# Swapping side chains on a nanobody against HypC/HupF

The starting design is a 119-residue nanobody modelled against the bacterial hydrogenase assembly chaperone HypC/HupF.

Target sequence: MCLGIPGRVVRMLDGYGGQLALVDVAGEHRKVNVGMLPEETFAEGDWVVIHMGFVVEKTDAAGAQAALEGLELMGRGRPESLGGAP

Starting nanobody: EVQLVESGGGLVQAGGSLRLFCAASGFTVSDYHMAWLRQAPGKRREWVALIFSDGSTLYAKSVKDRFTISRDNAKNTVSLQMNSLKPEDTAIYFCAKADTDAGNLIDSWGQGTQVTVSS

Predicted complex (target, then binder):
């Protein structure tokens, strides 16, 4: 199960050596580090999956929806540290 | 004052192993995302491995399954175990801290430790 948060790239930010992008996450714009994917390019409208403030995957609308559904399942399930035992 | 001091580098034959250490002061390593970066001569600095504050990890494709990042919160250190080393791994390795207040910008790193892998 993916622990990433989906977001949509707004733009790359100047002045940070190409490390940071502005990303729309559920209507809120956040600065997110893209440095772990140096081979990727990021443009307005691109979908990404974010973990702890870093882009971990470049994806598409279907992948973003799948990530969102995975987060909703975890939020509705048992978030305990033990599998079937809370 | 934030300080990061790398150690453990050296000369090793291809296929060998090294373990790098990063001693941190001025902050608690478990409160931040910590990374190893590397820079070979004439090349751009590149990501190698990241350990998130929650303990999860992420690796560059070129080092996945060969390198392991870890931390020792009691000693306030971060380590990089490097196995199956290749000549392409030759670089200066830097320990780095993400600035969580600046969108996780990597703007603090130590002076680095040289790793040289001979064929």
């Amino acid at each position: 199960m993916c622990l990433g948060i989906p977001g949509r790239v707004v733009r790359m930010l100047d002045g940070y050596g190409g490390q940071l992008a502005l990303v729309d996450v559920a209507g809120e714009h956040r600065k997110v580090n893209v440095g772990m994917l140096p081979e990727e390019t990021f443009a307005e409208g691109d979908w990404v999956v974010i973990h702890m403030g870093f882009v971990v995957e470049k994806t598409d609308a279907a992948g973003a929806q799948a990530a969102l559904e995975g987060l909703e399942l975890m939020g509705r399930g048992r978030p305990e540290s033990l599998g079937g035992a809370p | 004052e934030v300080q990061l001091v790398e150690s453990g580098g050296g000369l090793v034959q291809a296929g060998g192993s090294l373990r790098l250490f990063c001693a941190a002061s001025g902050f608690t390593v478990s409160d931040y995302h910590m990374a190893w970066l590397r820079q070979a001569p004439g090349k751009r600095r590149e990501w190698v491995a990241l350990i998130f504050s929650d303990g999860s990890t992420l690796y560059a494709k070129s080092v996945k399954d060969r390198f392991t990042i870890s931390r020792d919160n009691a000693k306030n250190t971060v380590s990089l175990q490097m196995n199956s080393l290749k000549p392409e791994d030759t670089a200066i390795y830097f320990c780095a801290k993400a600035d969580t207040d600046a969108g996780n910008l990597i703007d603090s790193w130590g002076q680095g430790t040289q790793v040289t892998v001979s064929s």

Residues are numbered sequentially along each chain, without an antibody numbering scheme. The nanobody's His33 (CDR1), Trp47 (framework), and Leu50, Phe52 and Leu58 (CDR2) cover a largely hydrophobic patch around target Met36, Met52 and Phe54. Nearby, its Ser56 hydrogen-bonds to target His51. In CDR3, Asn104 hydrogen-bonds to target Asn33, Met52 and Gly53, while Leu105 rests against target Tyr16, Gln19 and Leu20.

Each trial makes one or more swaps in the template, meaning the best design so far. Residues belong to the nanobody unless marked as the target's. All structures and binding effects here are computed rather than measured, so they may be mistaken.

## Trial 1: A102S and N104G

Our model suggests that A102S with N104G enhances recognition of the target. Ser102 loses alanine's faint contact with target Leu20. Gly104 gives up asparagine's hydrogen bonds and only grazes target Asn33 and Phe54.

However, the Gly103 backbone now bonds to target Asn33, and Trp47 replaces Ile106 as the hydrogen-bond partner of target Gln19. Glycine's flexibility may let the loop settle more comfortably, though neither swap is tested alone. Both enter the template.

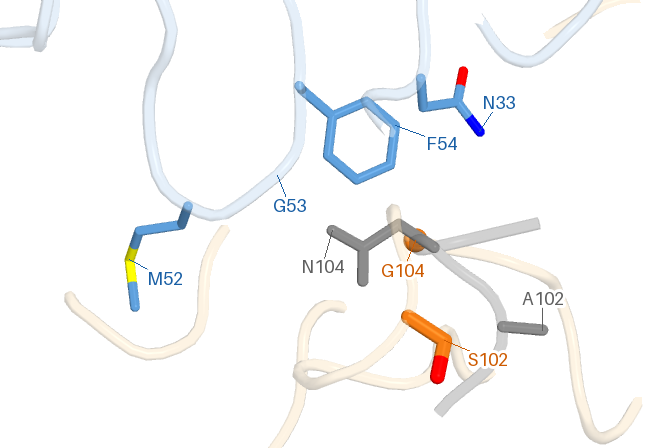
N104G and A102S, with old side chains in gray, new ones in orange, and target Asn33, Met52, Gly53 and Phe54 in blue. The close-ups each come from a single predicted structure, whose polar contacts are dashed; the description keeps to bonds found in a majority of the models.

## Trial 2: F52S, D54S and L58V

Once F52S, D54S and L58V are introduced, the predicted interaction weakens. Phe52 lies against target His51, Met52 and Phe54, whereas serine only brushes the methionine. Ser54 loses aspartate's hydrogen bond to target His51. The nanobody shifts, and Val58 meets target His51 and Met52 instead of Met36 and Val56. Shrinking three side chains probably leaves the patch poorly covered. The template stays.

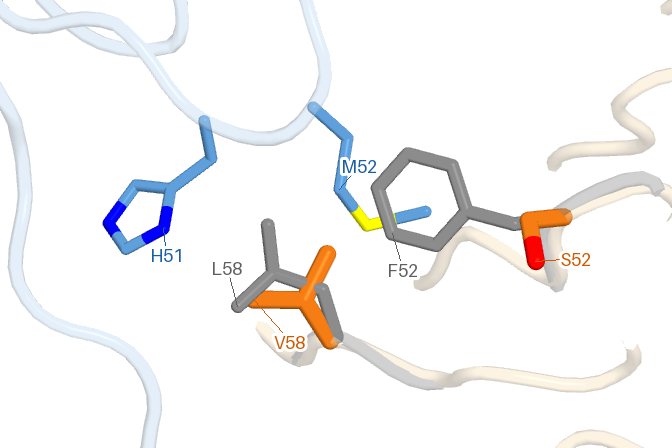
L58V and F52S near target His51 and Met52, with the old binder overlaid on the new pose.

## Trial 3: D54P and G104F

When it comes to D54P with G104F, modelled binding gets worse. Proline keeps contact with target Met52 but cannot make aspartate's hydrogen bond to target His51. Phe104 reaches target Leu20 and Lys31, while Leu105 loses its contact with that leucine. The missing bond or the bulkier loop could be responsible, and neither swap is kept.

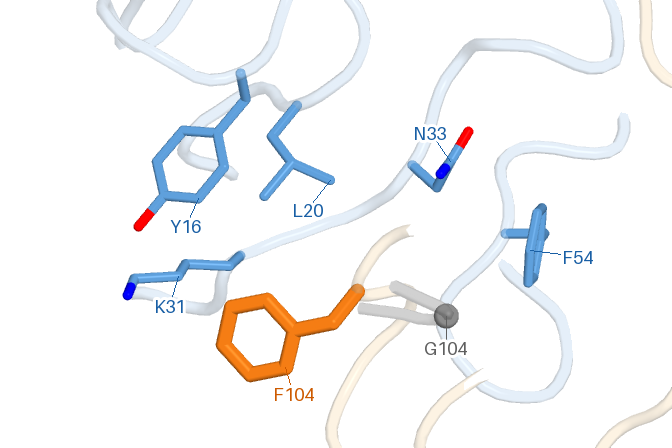
G104F among target Tyr16, Leu20, Lys31, Asn33 and Phe54.

## Trial 4: L58F, G103Q and L105T

Placed in the template, L58F, G103Q and L105T leave predicted binding about where it was. Phe58 adds target Leu37 to leucine's contacts, and Thr105 still touches target Tyr16 and Leu20. Gln103 leans on target Lys31, while the backbone bond to target Asn33 passes to Gly104. The interface seems to absorb these changes without benefit, so the template stands.

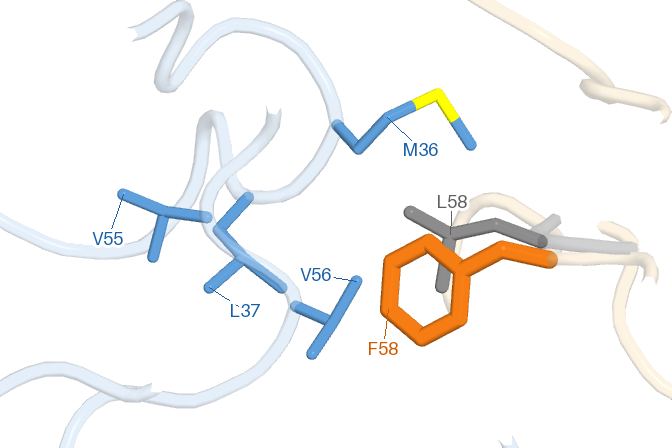
L58F beside target Met36, Leu37, Val55 and Val56.

## Trial 5: L50W

Our model suggests that L50W severely hinders recognition of the target. Leu50 nestles against target Met36 and Phe54, where tryptophan's double ring may simply be too large. The variant has no reliable placement on the target, so its contacts cannot confirm this. Leucine stays.

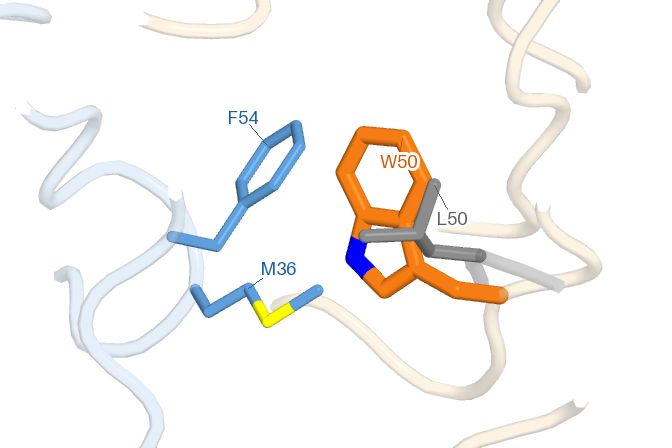
L50W with target Met36 and Phe54.

## Trial 6: F52I

Once F52I is introduced, the computed interaction weakens sharply. Phenylalanine spans target His51, Met52 and Phe54, but with isoleucine the complex cannot be modelled with confidence. Both side chains are hydrophobic, which suggests that the ring's reach and flat shape matter here. The template keeps Phe52.

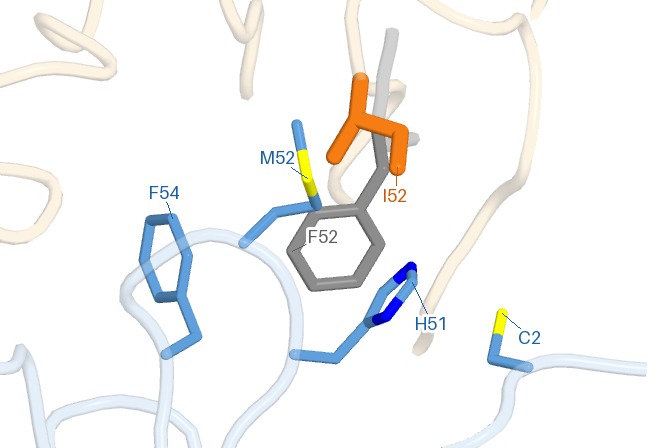
F52I near target Cys2, His51, Met52 and Phe54.

## Trial 7: S56Q

Now, when it comes to S56Q, predicted binding gets better. Serine's hydrogen bond to target His51 gives way to glutamine resting against target Cys2. The longer polar side chain may help by reaching the target's N-terminus, although this exchange of contacts does not clearly explain the gain. Gln56 joins the template.

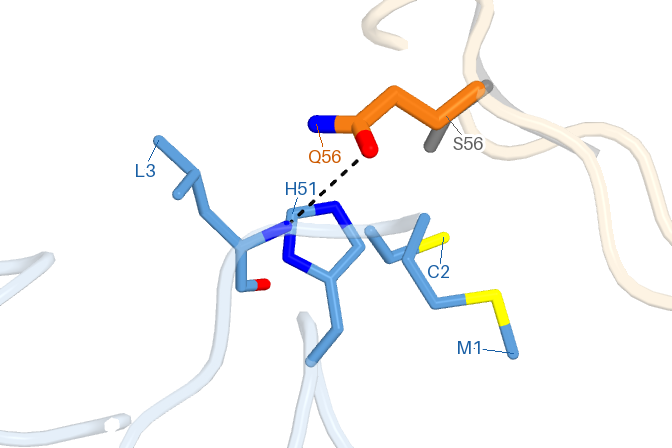
S56Q alongside target Met1, Cys2, Leu3 and His51.

## Trial 8: L105I

L105I, placed in the template, leaves expected binding essentially unchanged. Leucine touches target Tyr16, while its isomer finds no consistent partner, so that contact appears to contribute little. The swap is not carried forward.

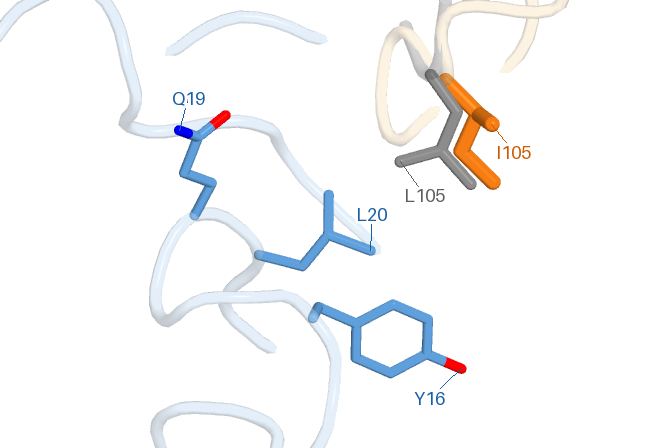
L105I near target Tyr16, Gln19 and Leu20.

## Trial 9: H33F and L50Y

Our model suggests that H33F with L50Y greatly hinders recognition. Phenylalanine cannot supply histidine's hydrogen bond to the backbone of target Met52, and tyrosine puts a large ring where leucine meets target Met36 and Phe54. No dependable pose emerges, and either change could be the cause. Both are dropped.

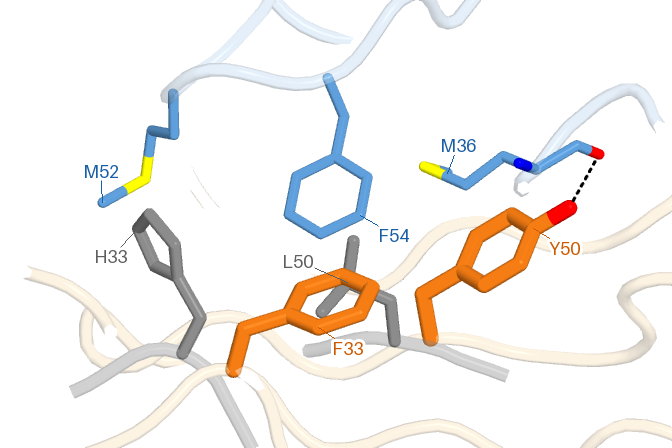
H33F and L50Y with target Met36, Met52 and Phe54.

## Trial 10: L50Q and S102D

With L50Q and S102D introduced, the predicted interaction becomes much weaker. The nanobody's placement is again uncertain. Ser102 has no regular contact to lose, so a polar glutamine facing target Met36 and Phe54 is the likelier problem, though aspartate's charge could also matter. The template is unchanged.

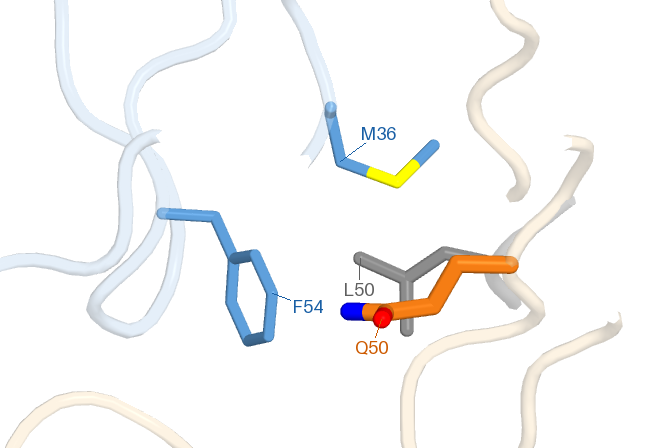
L50Q beside target Met36 and Phe54.

## Trial 11: Q56S, L58V and S102G

As for Q56S, L58V and S102G, computed binding gets worse. Ser56 regains its bond to target His51 while touching target Cys2, and Gly102 skims target Lys31. The shorter Val58 holds target Met36 but no longer reaches target Val56. That lost packing and the reversal of a helpful swap may both contribute. None is kept.

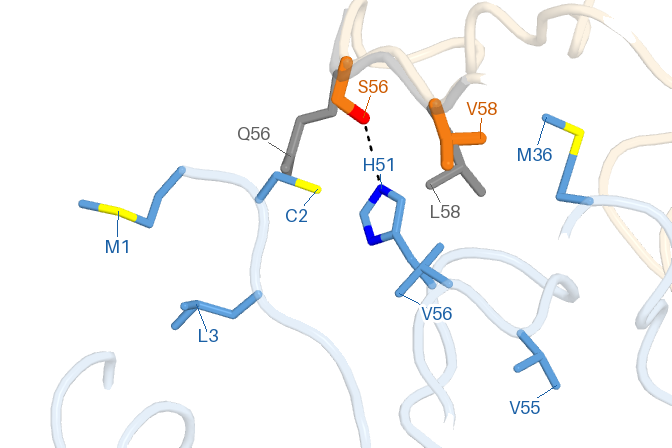
Q56S and L58V near target Cys2, Met36, His51 and Val56.

## Trial 12: Q56S and L58A

Placed in the template, Q56S and L58A shift predicted binding very unfavorably. Ser56 trades contact with target Cys2 for the bond to target His51. Ala58 loses target Val56 and scarcely reaches target Met36. Read alongside the previous trial, this suggests that the cost grows as position 58 shrinks. Both swaps are discarded.

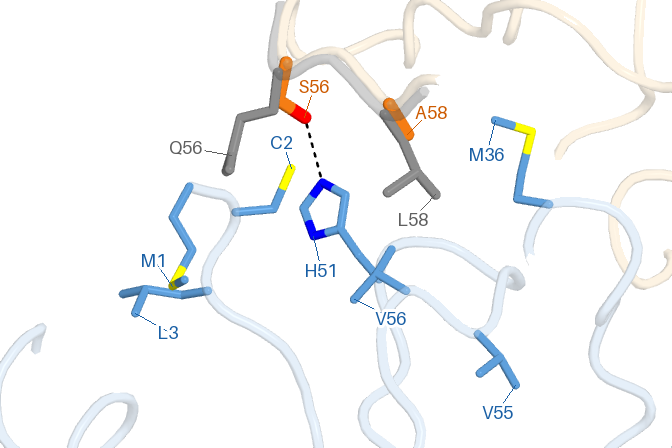
Q56S and L58A near target Cys2, Met36, His51 and Val56.

## Trial 13: S53V, D54T and Y59W

Our model suggests that S53V, D54T and Y59W strongly hinder recognition. Positions 53 and 59 still only graze target Met52 and Met36, respectively, while Thr54 lacks aspartate's bond to target His51. Elsewhere, His33 comes away from target Phe54 and Leu50 from target Met36, so the swaps may together loosen the central packing. The template stays as it is.

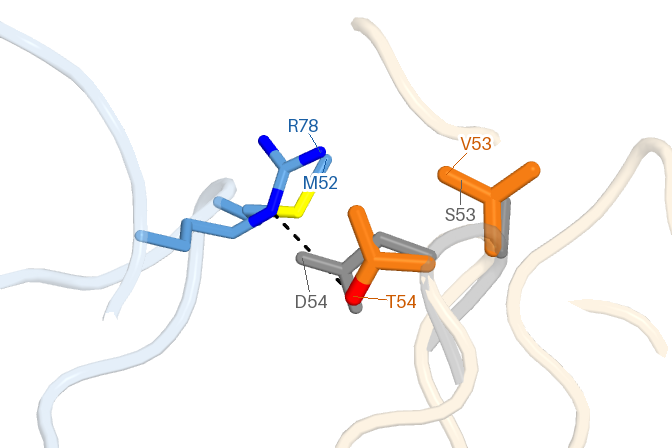
D54T and S53V with target Met52 and Arg78, the old binder overlaid on the new pose.

## Trial 14: L58K, S102P and G104Q

Once L58K, S102P and G104Q are introduced, the modelled interaction weakens greatly. Lys58 leaves target Met36 and bonds to the backbone of target Cys2. Pro102, like serine, has no steady partner, while Gln104 recreates the hydrogen bonds of the original asparagine.

The nanobody also shifts, separating His33 from target Met52 and breaking Trp47's bond to target Gln19. The new hydrogen bonds apparently cannot make up for this, and all three swaps are dropped.

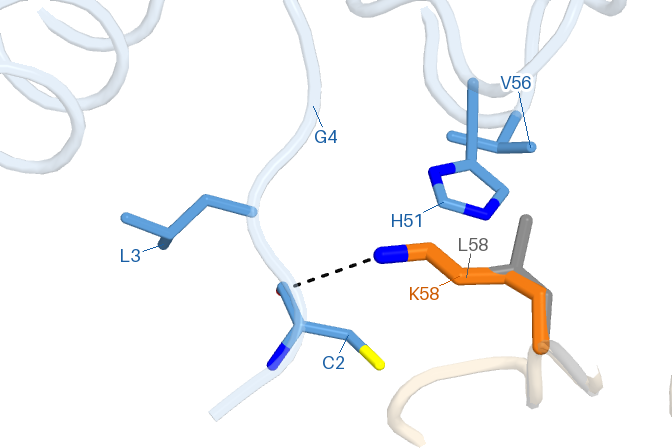
L58K near target Cys2, His51 and Val56, with the old binder overlaid on the new pose.

## Trial 15: L58M, A98V and L105I

Now, when it comes to L58M, A98V and L105I, predicted binding gets much better. Flexible Met58 keeps target Met36 and Val56 and adds target Leu37. Val98 reaches target Phe54, where alanine makes no lasting contact. Ile105 stays against target Tyr16, and the backbones of Gly103 and Gly104 both bond to target Asn33.

Since L105I alone changes little, fuller hydrophobic packing at 58 and 98 is a plausible explanation, though their shares cannot be separated. All three enter the template.

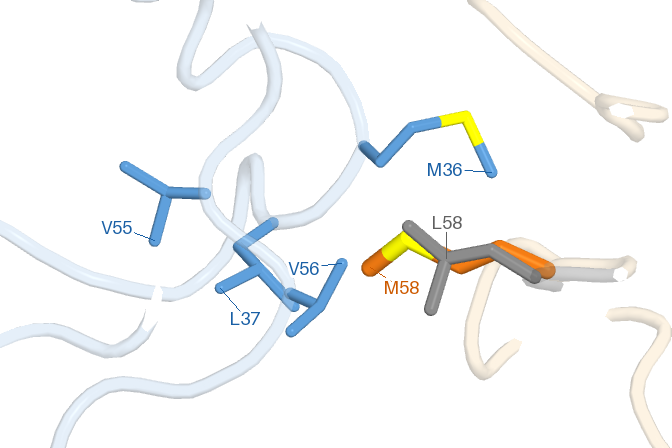
L58M beside target Met36, Leu37, Val55 and Val56.

## Trial 16: S53Y and G103Y

S53Y and G103Y, placed in the template, shift expected binding unfavorably. Tyr53 makes fuller contact with target Met52, and Tyr103 lies against target Leu20, Lys31 and Val32. But Gly103's backbone bond to target Asn33 disappears, as does His33's packing against target Phe54. These losses may outweigh the added surface, and neither swap is kept.

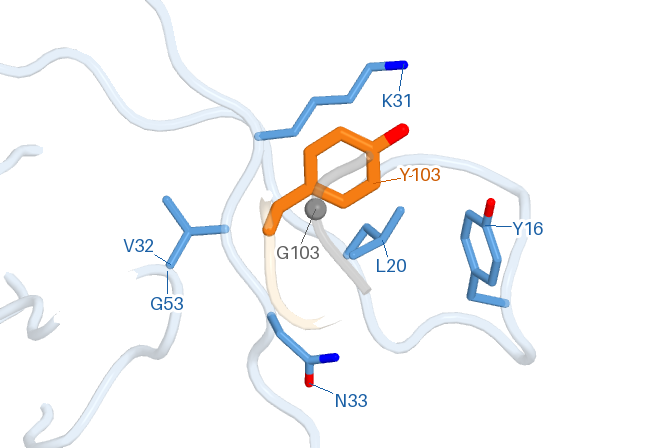
G103Y among target Leu20, Lys31, Val32 and Asn33.

## The resulting design

The best design comes from trial 15 and carries S56Q, L58M, A98V, A102S, N104G and L105I. It is predicted to bind far better than the start, with a confidently modelled interface.

Final nanobody: EVQLVESGGGLVQAGGSLRLFCAASGFTVSDYHMAWLRQAPGKRREWVALIFSDGQTMYAKSVKDRFTISRDNAKNTVSLQMNSLKPEDTAIYFCAKVDTDSGGIIDSWGQGTQVTVSS

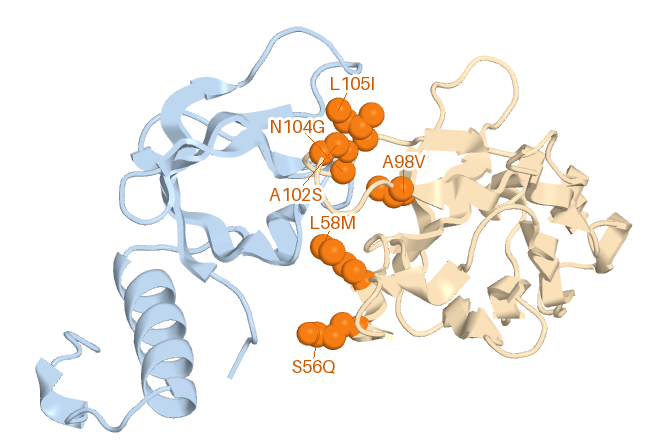
The final complex, with the target in pale blue, the binder in pale orange and side chains that differ from the start as orange spheres.

## What this target wants from a binder

The predictions favor a closely fitted hydrophobic cover over target Met36, Met52 and Phe54, built from the nanobody's His33, Trp47, Leu50 and Phe52. Shape appears to count as much as greasiness, with leucine preferred at 50 and an aromatic ring at 52. The best combination extends this cover with a long, nonpolar methionine at 58 and a compact valine at 98.

Around that core, the predictions favor polar Asp54 and Gln56, both hydrogen-bonded to target His51 in the final model, and glycines at 103 and 104 whose backbones meet target Asn33. Position 105 seems more forgiving.

They argue against bulky or polar residues at 50, removing the ring at 52, and short or charged side chains at 58. Replacing Asp54 or putting aromatic rings at 103 or 104 also looks risky, although that evidence, like the evidence at 58, comes only from combined swaps.